Scientist: How does an antibody grip a surface of small residues, exposed hydrocarbon, scattered charges and loop backbone? The target is a bacterial heavy-metal-associated domain-containing protein.

Target: MTVDIKSKSIMCSGCAQTITKALMGVIGVKSVSVDVPKKTVTVDFDERTTSELVLRTVMIGAGYPPDA

Starting Fv: VH: QVQLVQSGPEVKKPGTSMKISCKASGFTSDFPMVQWVRQARGQRLEWIGWIFMKFGVTNYAQKFQERVTITRDMSTSTAYMELSSLRSEDTAVYYCAALLLTLDMEEYWGQGTLVTVSS VL: DIQMTQSPSSLSASVGDRVTITCRASQSISYFLNWYQQKPGRAPKLLIYAASRLQSGVPSRFSGSGSGTDFTLTISSLQPEDFATYYCQQMYYGSPTFGQGTKLEIK

Colleague: It needs shape fit and well-placed hydrogen bonds. All structures and binding effects here are computed, not observed. Numbering is sequential along each chain, and residues not marked heavy or light are the target's.

Scientist: Are heavy F31I and light Y31R expected to increase affinity?

Colleague: No, a decrease is expected. Light Y31 in CDR-L1 lies against L53 and hydrogen-bonds to R56. Arginine does neither, perhaps repelled by R56. Heavy position 31 loses its faint touch on G25.

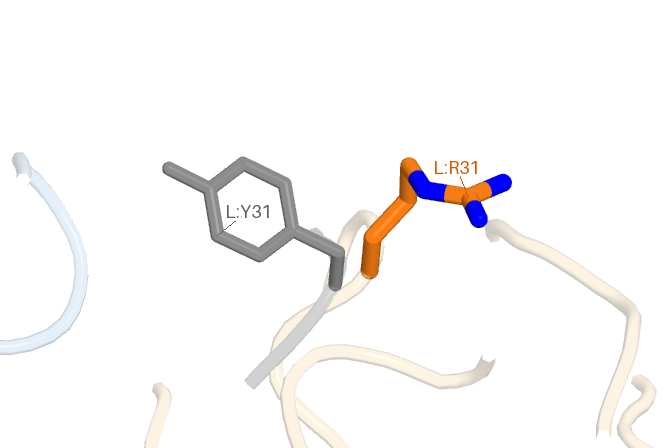
Light Y31R, with the old binder overlaid on the new pose, shows the old side chain gray and the new orange; target residues, otherwise blue, are too distant to draw. In every panel, a dashed line is a polar contact in that particular model; the text goes by what most predictions agree on, which may be fewer bonds.

Scientist: With heavy F55W and L103E plus light F32Y and Y92W, is binding tighter than the running best's?

Colleague: No, it is predicted to be far weaker. Glutamate gives up heavy L103's packing along T49–S51, and tryptophan loses light Y92's hydrogen bonds to the P66 and A68 backbone. New bonds from heavy W55 to K21 and light Y32 to R56 apparently cannot compensate.

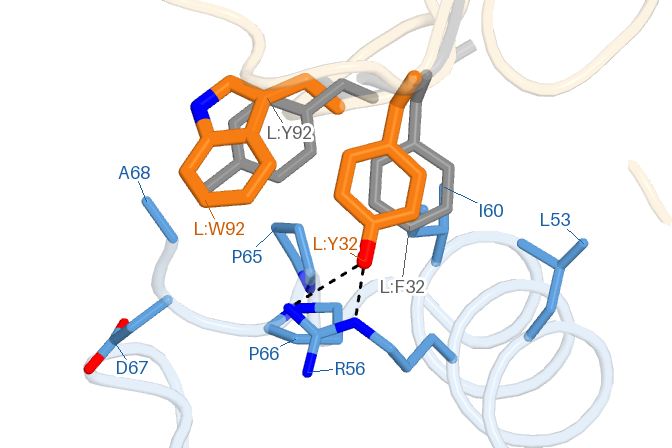
Light Y92W and F32Y are shown with R56, I60 and P65–A68.

Scientist: Would heavy V57I and light M91V leave binding unaffected?

Colleague: No, predicted binding rises, making this the running best. Heavy position 57 stays off the target, and light position 91 still only grazes I60. Heavy F31 gains V26, but the contacts explain little.

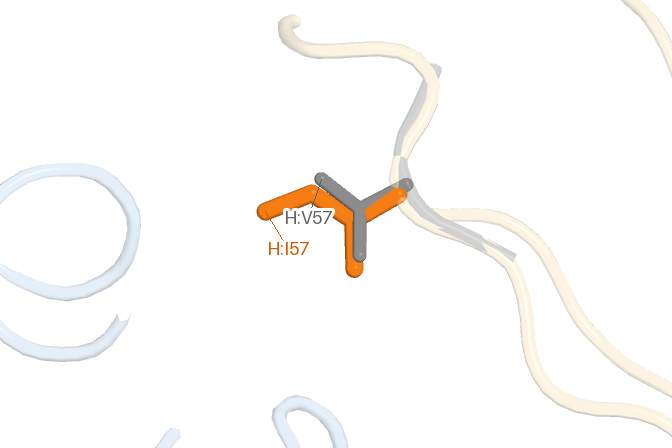
Heavy V57I is shown with no target residue near enough to draw.

Scientist: What's the verdict on heavy F52L with light A50W?

Colleague: Unfavourable, with weaker predicted binding. In CDR-H2, leucine keeps G61 and A62 but loses V58. The tryptophan reaches R56 as well as L53, while light Y31 loses both, suggesting crowding.

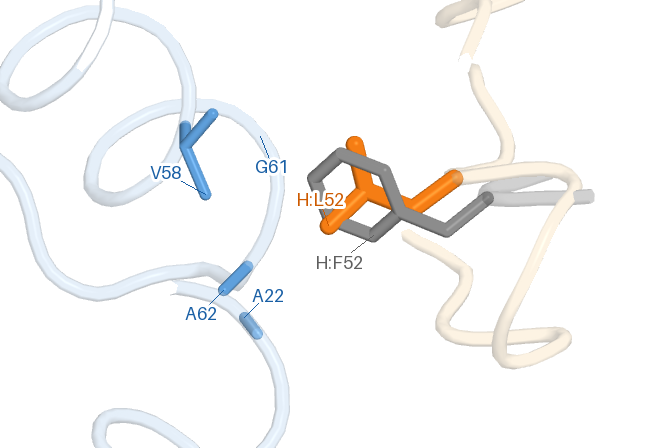
Heavy F52L is shown with A22, V58, G61 and A62.

Scientist: Which way do heavy S29P and light Y31E, R53K and Y92F shift affinity?

Colleague: Downward, by prediction. Light E31 makes no bond to R56 despite its complementary charge. Light F92 still packs but, lacking the hydroxyl, drops the P66 bond. The other two edits leave their contacts unchanged.

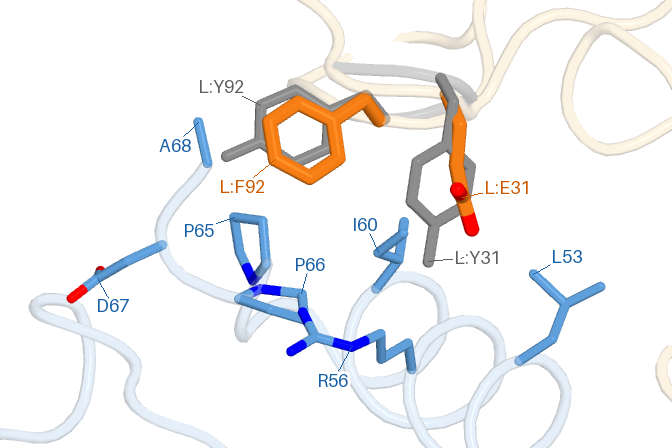
Light Y92F and Y31E are shown with L53, R56, I60 and P65–A68.

Scientist: Should heavy L103Y and light Y92T increase affinity?

Colleague: No, a large decrease is expected. Heavy Y103 in CDR-H3 gains a backbone bond to T49 but loses T50. Light T92 seems too short to pack against P65 or bond to P66.

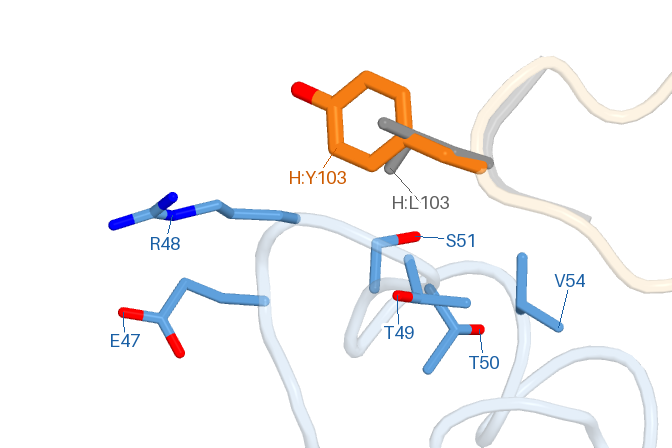
Heavy L103Y is shown with E47–S51 and V54.

Scientist: Does a variant with heavy S29P, F31Y and F52P plus light Y49F bind more tightly?

Colleague: No, modelled binding is much weaker. Heavy P52 abandons V58, G61 and A62, and heavy Y31 loses G25 and V26. Proline may distort CDR-H2. Heavy P29 settles against I27, and light F49 retains L53.

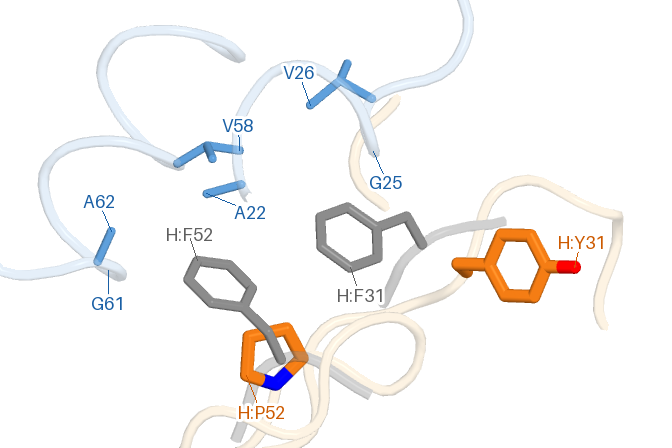
Heavy F31Y and F52P are shown with A22, G25, V26, V58, G61 and A62.

Scientist: Would binding be unaffected by light A50I and Y92V?

Colleague: No, it is predicted to drop sharply. Valine cannot replace light Y92's ring packing or hydrogen bond. Isoleucine keeps L53, but light Y31 loses L53 and R56, again hinting at crowding.

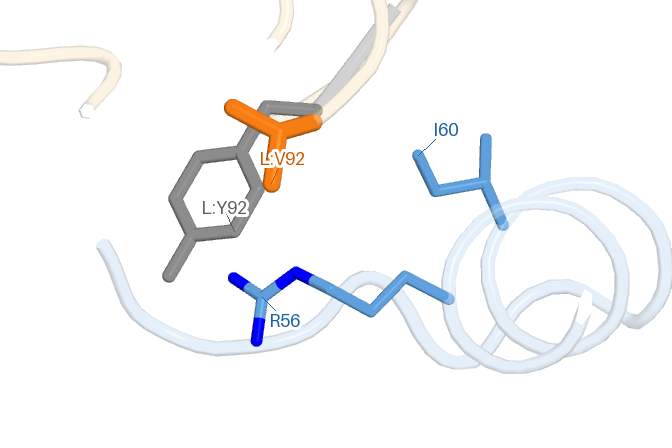
Light Y92V is shown with R56 and I60, the old binder overlaid on the new pose.

Scientist: What's the verdict on heavy F52L with heavy F55T?

Colleague: Favourable: predicted binding improves, giving a new running best. Leucine loses V58, and threonine keeps only K21, but heavy I57 now meets A22 and A62, and heavy K54 meets G25. Smaller side chains may let the loop settle against the helices. The earlier setback with heavy F52L may therefore reflect light A50W.

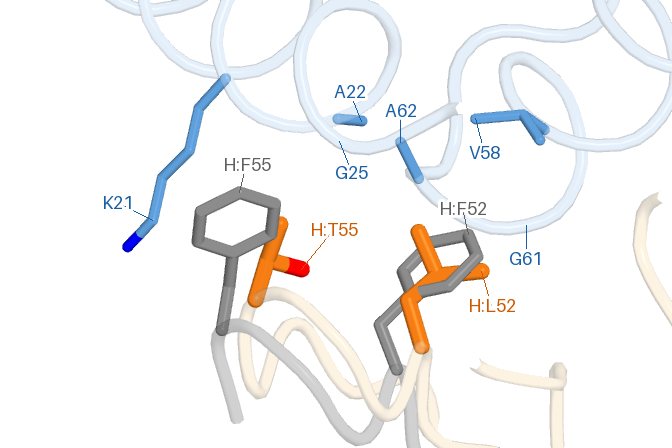
Heavy F52L and F55T are shown with K21, A22, G25, V58, G61 and A62.

Scientist: Predict the direction for heavy L99A with light Y31P, A50G and Y92S.

Colleague: Affinity likely falls steeply. Light positions 31 and 50 release L53, the R56 and P66 bonds vanish, and heavy position 99 stops brushing T57. These smaller side chains probably leave gaps.

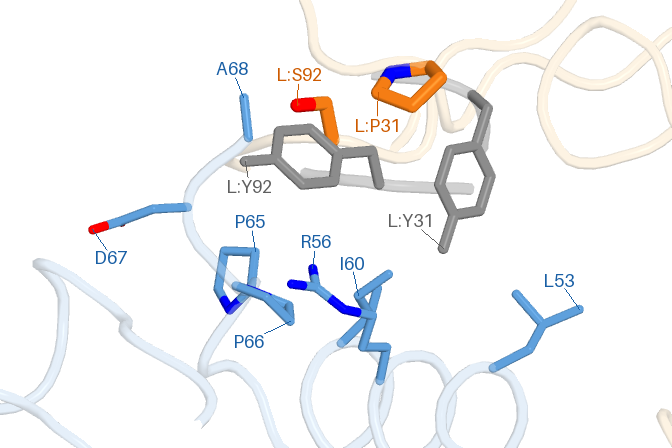
Light Y92S and Y31P are shown with L53, R56, I60 and P65–A68.

Scientist: Are heavy I57A and L103N plus light Y49G and Y92W expected to raise affinity?

Colleague: No, a large loss is expected. Heavy N103 hydrogen-bonds to S51, but heavy A57 releases A22 and A62, light G49 releases L53, and light W92 misses the P66 bond. The lost packing plausibly outweighs the polar gain.

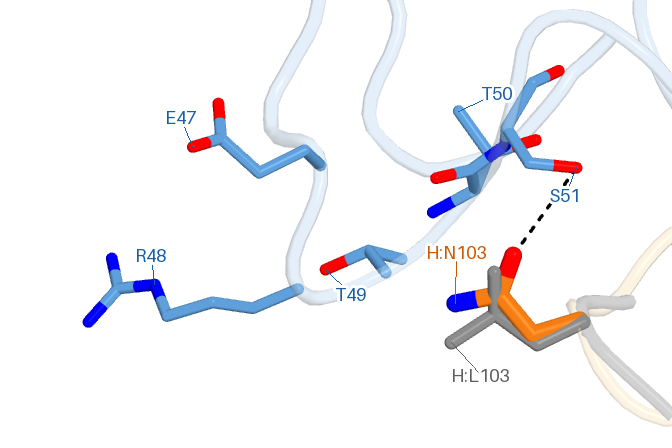
Heavy L103N is shown with E47–S51.

Scientist: Do light Y92L and Y93P give tighter binding than the running best?

Colleague: No, computed binding is weaker. Both CDR-L3 tyrosines rest against P65. Their replacements only skim the target, and leucine has no hydroxyl to offer P66.

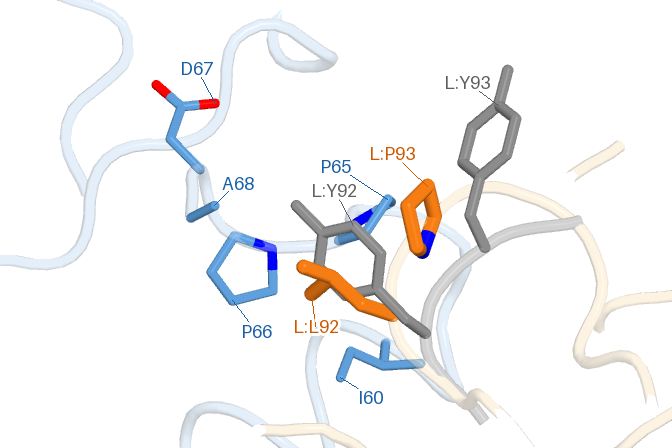
Light Y92L and Y93P are shown with I60 and P65–A68.

Scientist: Is it true that light A50L and Y92Q leave binding unaffected?

Colleague: No, a steep drop is predicted. Leucine retains L53, but glutamine, although polar, makes no P66 bond and hardly meets P65. Heavy W50 also loses its bond to the G61 backbone, as in several other weakened variants, suggesting the whole pose shifts.

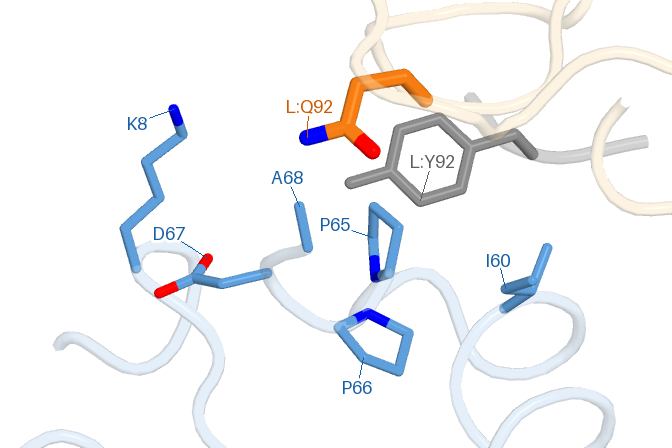
Light Y92Q is shown with K8, I60 and P65–A68.

Scientist: And the verdict on heavy W50Y with heavy I57V?

Colleague: Unfavourable, with weaker modelled binding. Tryptophan covers I60 and G61, its ring NH suited to bonding with the G61 backbone. Tyrosine keeps only the G61 packing. Valine retains A22 and A62 and adds K21, so the lost tryptophan is the likelier cause.

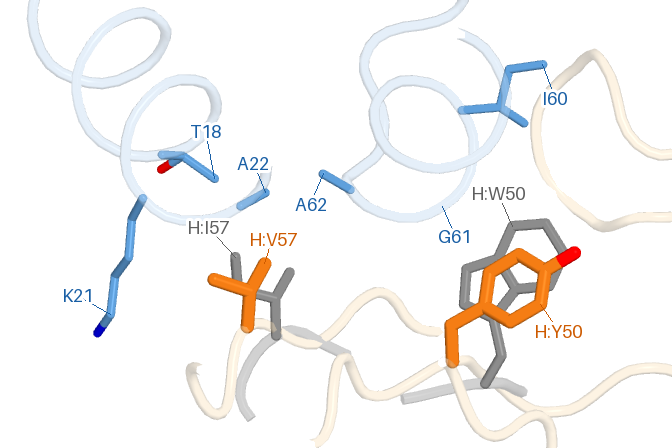
Heavy I57V and W50Y are shown with T18, K21, A22 and I60–A62.

Scientist: Which way does affinity move with heavy F31Y, M33R and T55V plus light Y93R?

Colleague: Likely upward, so this round supplies the running best. Heavy F31 has no steady contact by now, whereas tyrosine packs against A22, G25 and V26 and bonds to A22's backbone. Its earlier lack of contact may reflect the accompanying prolines. Heavy V55 adds a backbone bond to K21, and heavy K54 bonds to G25. Heavy R33 still only grazes T57 and G61, and light R93 keeps P65. No single edit can take the credit.

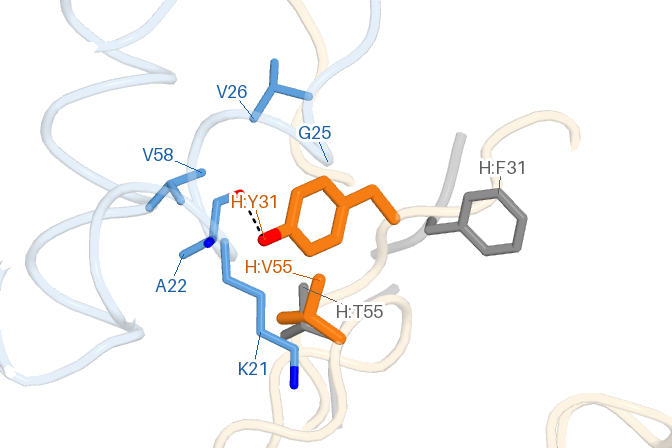
Heavy F31Y and T55V are shown with K21, A22, G25, V26 and V58.

Scientist: Which design is best overall?

Colleague: That one, predicted to bind far better than the start, with a confidently modelled interface. It carries heavy F31Y, M33R, F52L, F55V and V57I, and light M91V and Y93R.

Final Fv: VH: QVQLVQSGPEVKKPGTSMKISCKASGFTSDYPRVQWVRQARGQRLEWIGWILMKVGITNYAQKFQERVTITRDMSTSTAYMELSSLRSEDTAVYYCAALLLTLDMEEYWGQGTLVTVSS VL: DIQMTQSPSSLSASVGDRVTITCRASQSISYFLNWYQQKPGRAPKLLIYAASRLQSGVPSRFSGSGSGTDFTLTISSLQPEDFATYYCQQVYRGSPTFGQGTKLEIK

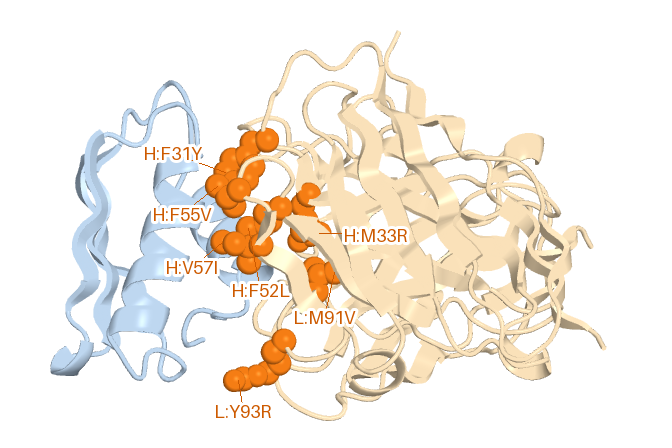
The final complex shows the target pale blue, the binder pale orange and the changed side chains as orange spheres.

Scientist: So what does this target want?

Colleague: The predictions favour side chains that both pack and hydrogen-bond: heavy W50 at G61, heavy Y31 at A22, light Y31 at L53 and R56, and light Y92 at P65–A68. Every variant replacing light Y92 fares worse, though always alongside other edits.

They also favour modest aliphatic residues at heavy 52, 55 and 57 against the helices, heavy L103 along T49–S51, heavy L101 and M105 over V54–V58, light F32 on R56 and I60, and light Y49 and A50 around L53. They argue against bulk at light 50, proline at heavy 52, and trading ring packing for charge at light 31.